The target was a DUF3310 domain-containing protein.

Target sequence: MTQHNDIVNHPAHYTSCKSGIECIEIAELLPFCLGNCYKYLHRAGLKGDKLTDLKKSLWYARRAYLNDEKLPEKARVRILEVATHQDSQKRDILTQLAQKPIGAFYIYLKSYVSKYEHQ

Starting nanobody, numbered sequentially along the chain rather than by an antibody scheme: QVQLQESGGGLVQAGGSLRLSCAASGSISSIKFMGWYRQAPGKEREFVATIVSFGITLYADSVKGRFTISRDNAKNTVYLQMNSLKPEDTAVYYCAVSASLSRLYGGDAEYWGQGTQVTVSS

Predicted structure:
């Protein structure tokens, strides 16, 4: 069985990754801009246009840096757990989000989005 | 269903080093995240370190730069290299194993070793 691969291109099974951690369980722990950044990183490649979601996540990462938002430790651990269940590209992005200061993450993400757009 | 065997504890002078080992056996699905806790007399058990899949590590602030966690996946064995030891590192060190990183980090791991004593003298 490809559960709901045939039924639904959407939501609960896809947002409940093998870790059992849903997007909201991480986003709700985060300040506003980081929460939206995470949401769009989570969504990218799952529905809609991936580049658009990456650009939205980048926009929020810049705002998170400008607002000096902090990544709470509980969210960091949950993000790392989710990352262990992702493909290598998303795993790297989420690991960087969890472990780098927000300014360094923004620079990393900007480079990644630029490279992705011009492939 | 998981058995944990710690080793490597002992008595060491301040500034010295010790290497702890914890071998896990049993249900492989339960042996996903491995880490270390410690408990000094009269204190609550505290997180020391964990190794996440793909070499990602987490450390308590009190041990960063001095302790290094590593893992031999073939043996399901986790190691804690403890350098520049201080008297405040004196504690019973416990191996912990969980299917959930959040539970391991939160102190609610499913499986715990019996502990190995580390004593750091001045």
């Amino acid at each position: 069985m490809t559960q709901h691969n045939d039924i639904v291109n959407h939501p609960a099974h896809y947002t409940s990754c093998k870790s059992g951690i849903e997007c909201i369980e991480i986003a709700e722990l985060l300040p506003f801009c980081l929460g939206n950044c995470y949401k769009y990183l989570h969504r990218a490649g799952l529905k809609g246009d991936k580049l658009t979601d990456l650009k939205k996540s980048l926009w929020y990462a810049r705002r998170a840096y400008l607002n000096d938002e902090k990544l709470p430790e509980k969210a960091r651990v949950r993000i790392l757990e989710v990352a262990t269940h992702q493909d290598s590209q998303k795993r790297d992005i989420l690991t960087q989000l969890a472990q780098k200061p927000i300014g360094a993450f923004y620079i990393y993400l900007k480079s990644y989005v630029s490279k992705y757009e011009h492939q | 269903q998981v058995q944990l065997q710690e080793s490597g504890g002992g008595l060491v002078q301040a500034g010295g080093s010790l290497r702890l080992s914890c071998a896990a056996s049993g249900s492989i699905s339960s042996i996903k995240f491995m880490g270390w806790y410690r408990q000094a007399p009269g204190k609550e058990r505290e997180f020391v370190a964990t190794i996440v899949s793909f070499g990602i590590t987490l450390y308590a602030d009190s041990v960063k730069g001095r302790f290094t966690i590593s893992r031999d996946n073939a043996k399901n064995t986790v190691y804690l290299q403890m350098n520049s030891l201080k008297p405040e590192d004196t504690a019973v060190y416990y191996c912990a194993v969980s299917a959930s990183l959040s539970r391991l980090y939160g102190g609610d791991a499913e499986y715990w070793g019996q502990g190995t004593q580390v004593t750091v003298s001045s």

All structures and binding effects described here were predicted from computer-generated models, not measured.

The first design changed the binder's Phe54 to Tyr and was predicted to bind about as well as the starting sequence. Phe54, in CDR2, lay against the target's Arg91, whereas the tyrosine only grazed it. An aromatic ring can rest on the long side chain of an arginine, and adding a hydroxyl to this ring brought no apparent benefit. The starting nanobody remained the parent sequence.

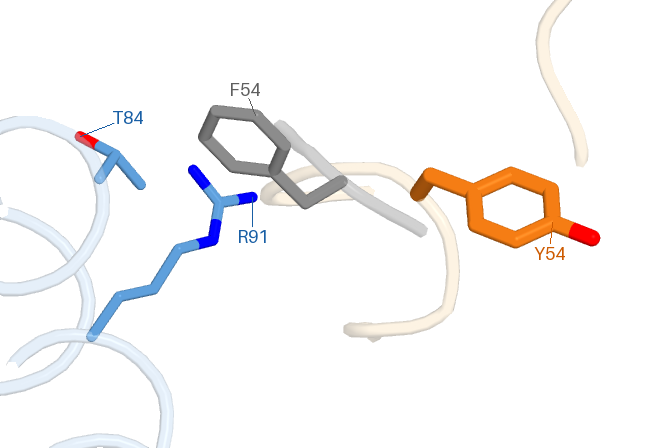
Phe54 to Tyr near the target's Thr84 and Arg91, with the old side chain in gray, the new one in orange and the target's residues in blue. Dashes in these pictures mark polar contacts in a single prediction; only those that persist from model to model count as bonds in the text.

With Tyr105 to Phe, the binder's predicted affinity fell. In CDR3, Tyr105 hydrogen bonded to the target's Glu73 and rested against both Glu73 and Val77. Phenylalanine keeps the ring but lacks the hydroxyl, a good donor for a glutamate, so losing that bond was a plausible cause. The variant could not be placed reliably on the target, which left its contacts unknown. Tyrosine stayed.

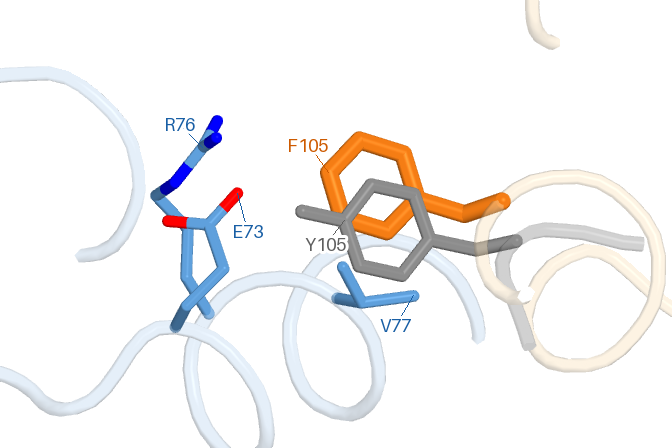
Tyr105 to Phe, shown with the target's Glu73, Arg76 and Val77.

The next mutation, Leu101 to Phe in the binder's CDR3, hurt predicted binding badly. Leu101 nestled against Val77, Leu80 and Glu81 on a target helix, while its backbone hydrogen bonded to Glu81. The phenylalanine variant gave no trustworthy bound structure. Both side chains are hydrophobic, which suggested a problem of shape: a broad, rigid ring may not fit where a branched leucine does. The mutation was dropped.

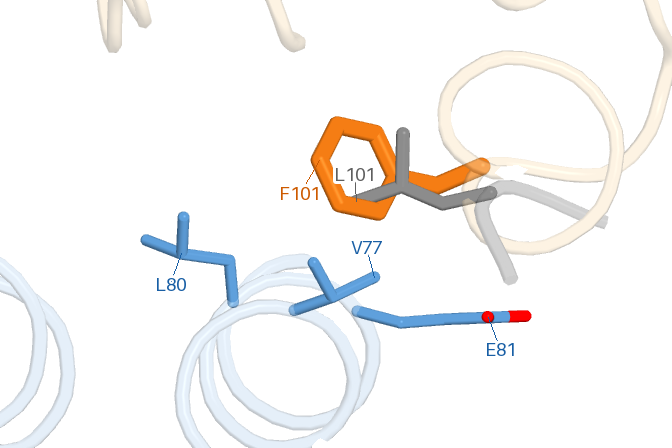
Leu101 to Phe beside the target's Val77, Leu80 and Glu81.

When Ser102 to Val was introduced into the parent sequence, predicted binding improved. This CDR3 serine had hydrogen bonded to the target's Glu81 through both its side chain and its backbone. Valine kept the backbone bond and pressed against Arg78 and Glu81, while the binder's Ser100 picked up a hydrogen bond to Glu81. Charged residues have nonpolar stems, and covering these probably paid off, especially with a neighbor supplying the polar contact. This design became the parent sequence.

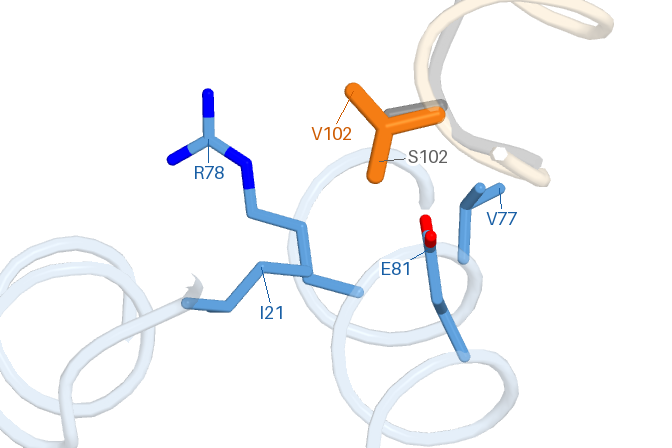
Ser102 to Val among the target's Ile21, Val77, Arg78 and Glu81.

Relative to this new parent, Leu58 to Phe was predicted to bind worse. Leu58, at the end of the binder's CDR2, made a hydrophobic contact with the target's Leu80. With phenylalanine there, the model did not settle on a dependable arrangement of the complex. The ring may have been too bulky for the space, and it was not kept.

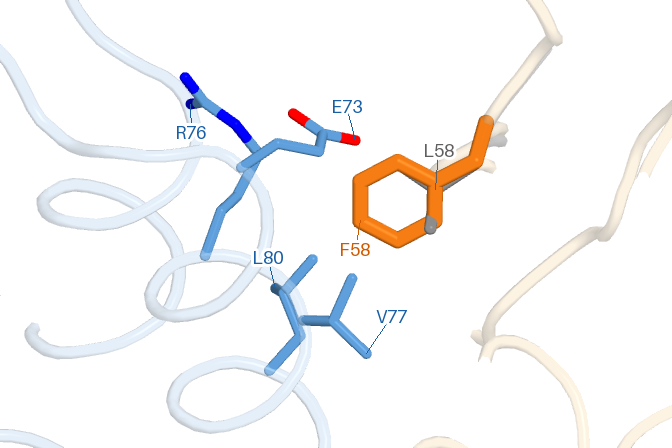
Leu58 to Phe, with the target's Glu73, Arg76, Val77 and Leu80.

With Leu58 to Ile, predicted affinity stayed about where it was. Isoleucine leaned on the target's Leu80 just as leucine had. Read alongside the phenylalanine result, this suggested that the position suited a medium-sized aliphatic side chain and cared little about where it branched. The parent sequence kept its leucine.

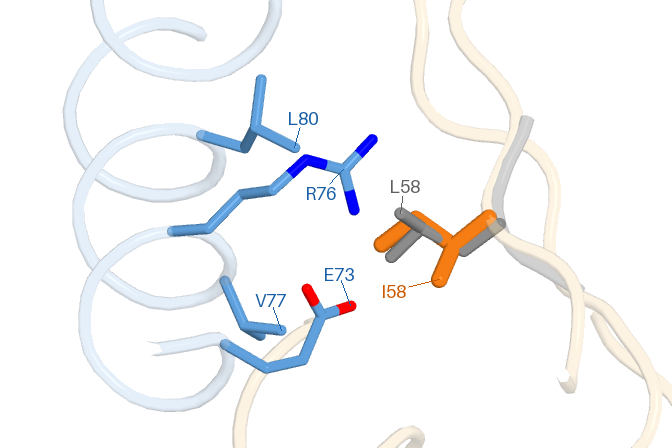
Leu58 to Ile near the target's Leu80, with Glu73, Arg76 and Val77 also drawn.

Then came Leu101 to Trp, which greatly weakened predicted binding. No credible complex emerged in which to look for the leucine's contacts with the target's Val77, Leu80 and Glu81. Tryptophan is larger still than phenylalanine, so the result supported the idea that this stretch of helix left little room for an aromatic ring. Leu101 was retained.

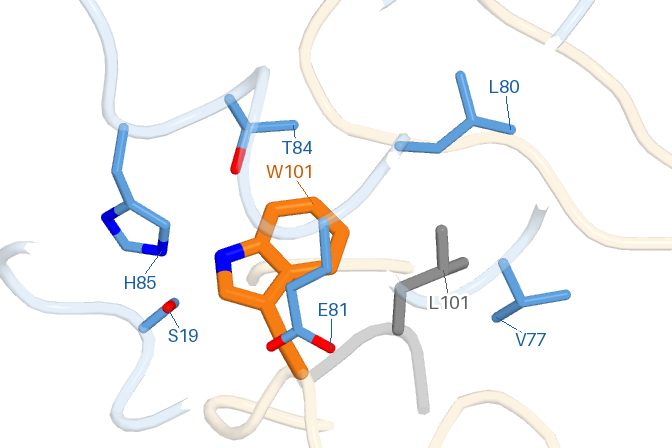
Leu101 to Trp laid onto the parent's pose, near the target's Val77, Leu80, Glu81 and Thr84.

When Phe33 to Met was made in the binder's CDR1, predicted binding declined. Phe33 had rested on the target's Thr84, but methionine reached Val77, Leu80 and Glu81, and the nanobody shifted on the target. New contacts formed between the binder's Lys32 and the target's Thr84, between its Phe47 and Val77, and between its Val52 and Leu80.

At the same time, the binder's Leu101 came away from Val77 and Leu80, and Ser100 lost its hydrogen bond to Glu81. The flexible methionine seemed to have taken over the surface that Leu101 had occupied, in a poor exchange. New contacts have to be weighed against those they displace. Phe33 stayed in the parent sequence.

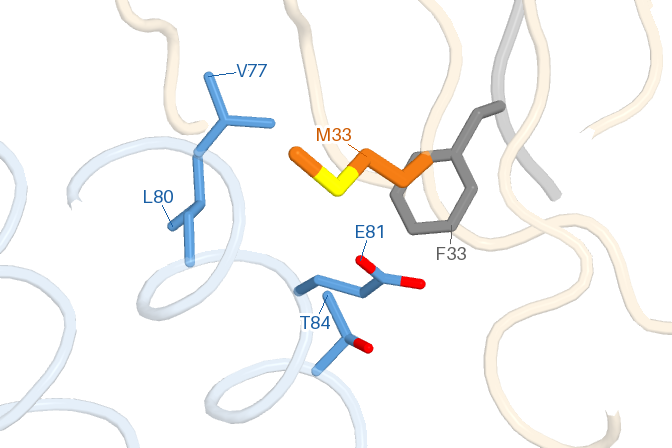
Phe33 to Met, shown with the target's Val77, Leu80, Glu81 and Thr84.

Compared with the parent sequence, Ser53 to Pro was predicted to bind better. Serine and proline at this CDR2 position both made only glancing contact with the target's Thr84, so the contacts did not explain the gain. Proline restricts the backbone and may have held the loop in a shape suited to binding, though that was only an inference. Pro53 was carried forward together with Val102.

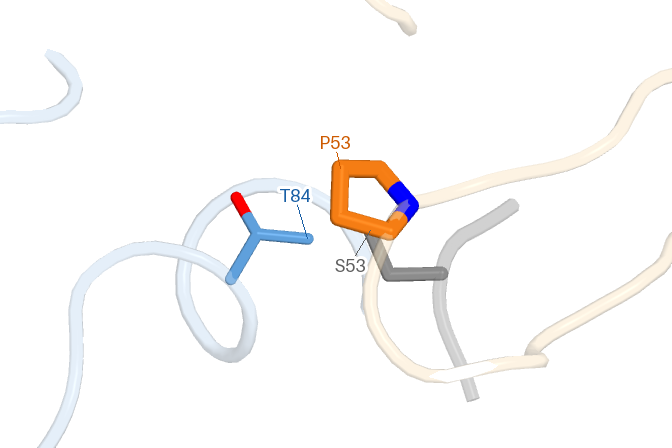
Ser53 to Pro next to the target's Thr84.

With Val52 to Glu, Leu101 to Ile and Tyr105 to Arg made together, the binder's predicted affinity fell sharply. In the parent, Val52 in CDR2 just brushed the target's Thr84, Leu101 sat against Val77, Leu80 and Glu81, and Tyr105 engaged Glu73 and Val77. The variant had no reliable bound structure. It added a charge near a largely nonpolar surface, reshaped a closely fitted side chain and removed an aromatic ring. Any of these could have contributed, and none could be blamed alone. All three were discarded.

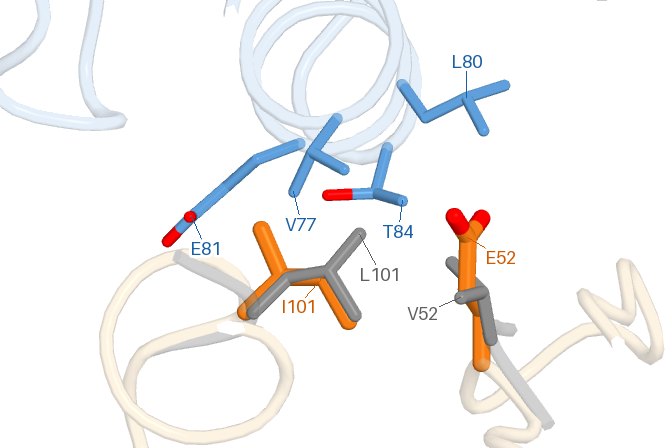
Leu101 to Ile and Val52 to Glu laid onto the parent's pose, with the target's Val77, Leu80, Glu81 and Thr84.

The single mutation Val52 to Asp did great harm to predicted binding. Although the binder's valine had only skimmed the target's Thr84, the aspartate variant could not be positioned with any certainty. A carboxylate is costly to strip of water unless it finds a polar partner, and that may have been the difficulty here. A position with little direct contact could evidently still be sensitive to what filled it. The parent sequence was unchanged.

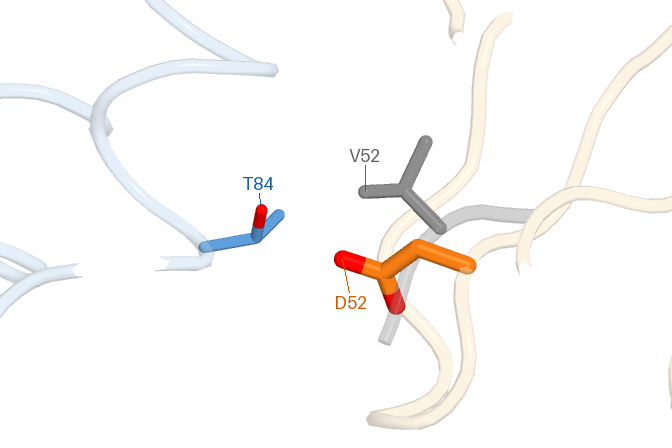
Val52 to Asp laid onto the parent's pose, beside the target's Thr84.

When Tyr105 to Glu was introduced, predicted binding weakened. Glutamate still touched the target's Val77, but it placed a negative charge close to Glu73, where tyrosine had offered a hydrogen bond. Elsewhere, the binder's Val52 closed in on Thr84 and its Lys32 lost a hydrogen bond to His85. Charge repulsion probably contributed, and both this result and the phenylalanine one fitted a preference for a donor facing Glu73. Tyr105 was kept.

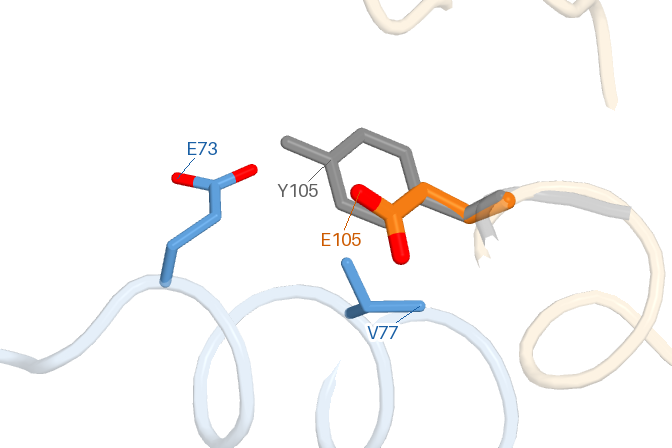
Tyr105 to Glu near the target's Glu73 and Val77.

Leu101 to Phe was tried again, now in the parent carrying Pro53 and Val102, and it was predicted to bind far worse. Once more, the leucine's fit against the target's Val77, Leu80 and Glu81 gave way to an uncertain complex. The mutations gained since the first attempt had apparently made no room for the ring, and leucine remained.

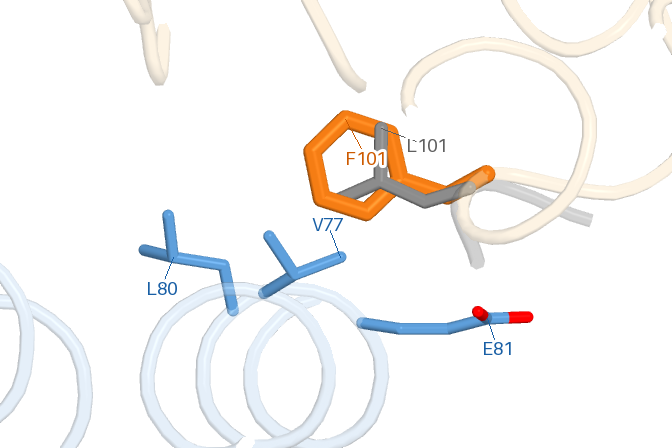
Leu101 to Phe in the Pro53 and Val102 background, with the target's Val77, Leu80 and Glu81.

With Lys32 to Tyr, the binder's predicted affinity was essentially unchanged. The CDR1 lysine had hydrogen bonded to the target's His85, whereas tyrosine found no consistent partner, although the binder's neighboring Phe33 gained contact with Thr84. Either the bond to His85 was worth little, as is common for polar contacts exposed to water, or the new contact made up for it. The mutation was not adopted.

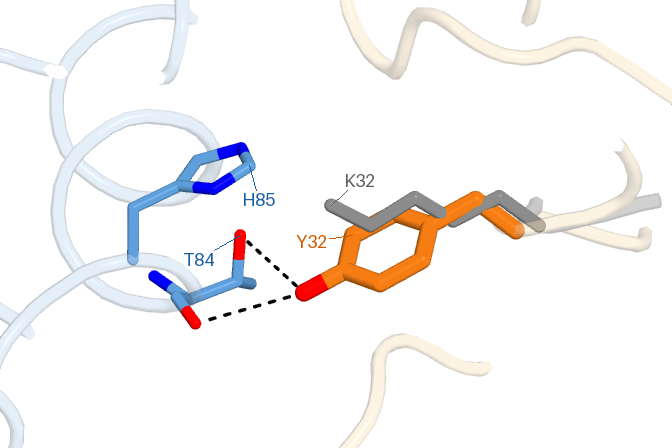
Lys32 to Tyr, shown with the target's Thr84 and His85.

The next design combined Val52 to Met, Phe54 to Tyr and Asp108 to Glu, and the combination helped predicted binding. Where the binder's Val52 had scarcely reached the target's Thr84, the longer methionine lay against both Thr84 and Leu80. Phe54 had contacted Thr84 and Arg91 in this parent, and Tyr54 kept only Arg91. The binder's Ile56 moved from Leu80 to Arg91. Position 108, in CDR3, had no lasting contact with the target as either aspartate or glutamate.

Methionine extending the hydrophobic contact was an attractive explanation, since Tyr54 alone had been neutral in the starting sequence. However, Met52 was never tested by itself, so the credit belonged to the set. All three mutations entered the parent sequence.

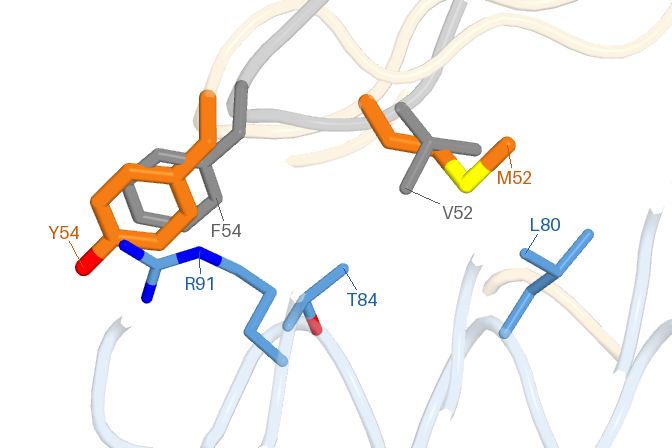
Phe54 to Tyr and Val52 to Met, with the target's Leu80, Thr84 and Arg91.

When Leu101 to Ile was introduced alone into this parent, predicted binding declined. Isoleucine preserved the contacts with the target's Val77 and Glu81, including the backbone hydrogen bond, but no longer reached Leu80. It has the same volume as leucine and branches closer to the backbone, which probably cost it that reach. The swap that was tolerated at binder position 58 was thus unfavorable here, and it was not carried forward.

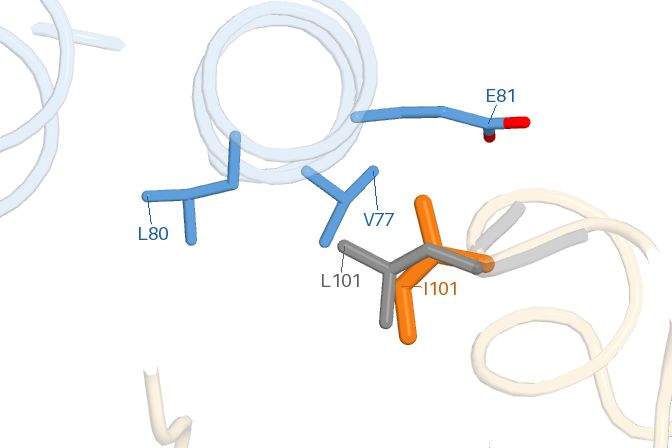
Leu101 to Ile beside the target's Val77, Leu80 and Glu81.

Relative to the parent sequence, a design with Tyr54 to Ser, Ser100 to Leu and Leu101 to Phe was predicted to bind far worse. In the parent, the binder's Tyr54 lay on the target's Arg91, Ser100 lightly touched Glu81, and Leu101 covered Val77, Leu80 and Glu81. The variant yielded no convincing complex. Phe101 had been very damaging alone in earlier parents and may have sufficed to explain the loss, so little could be learned about the other two mutations. None was kept.

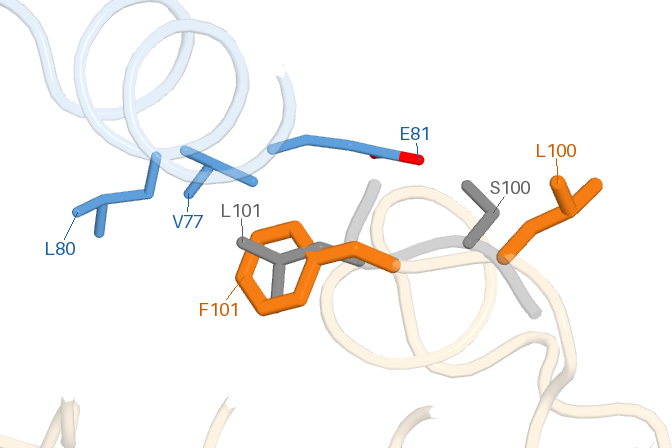
Leu101 to Phe and Ser100 to Leu laid onto the parent's pose, near the target's Val77, Leu80 and Glu81.

The best design overall carried Val52 to Met, Ser53 to Pro, Phe54 to Tyr, Ser102 to Val and Asp108 to Glu. It was predicted to bind far better than the starting nanobody, and its interface was modelled with confidence.

Final sequence: QVQLQESGGGLVQAGGSLRLSCAASGSISSIKFMGWYRQAPGKEREFVATIMPYGITLYADSVKGRFTISRDNAKNTVYLQMNSLKPEDTAVYYCAVSASLVRLYGGEAEYWGQGTQVTVSS

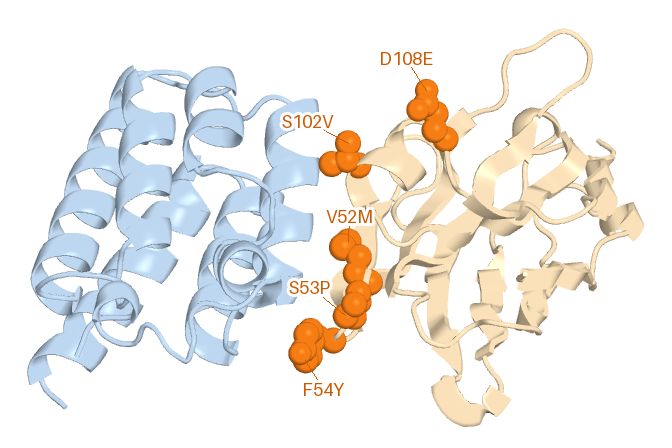
The whole final complex, with the target in pale blue, the binder in pale orange and the side chains that differ from the start as orange spheres.

Taken together, the predictions favored a binder that covered the target's helical surface from Glu73 to Thr84 with closely fitted, mostly nonpolar side chains. In CDR3, that meant leucine at 101 against Val77, Leu80 and Glu81, valine at 102 against Arg78, and backbone hydrogen bonds from both to Glu81. Position 105 was best served by tyrosine, with its ring on Val77 and a hydrogen bond to Glu73.

In CDR2, the favored arrangement placed Met52 on the target's Leu80 and Thr84, Pro53 on Thr84, and leucine or isoleucine at 58 on Leu80. An aromatic ring at 54 lay against Arg91, Ile56 contacted Arg91 and Thr95, and the backbone of Thr57 hydrogen bonded to Gln99. The bond from the binder's Lys32 to His85 appeared dispensable.

The predictions argued against aromatic rings at binder position 101, phenylalanine at 58, aspartate at 52, and either phenylalanine or glutamate at 105. They also disfavored mutations that broke the contact between binder position 101 and the target's Leu80, whether directly, as with isoleucine, or by shifting the nanobody, as with methionine at 33.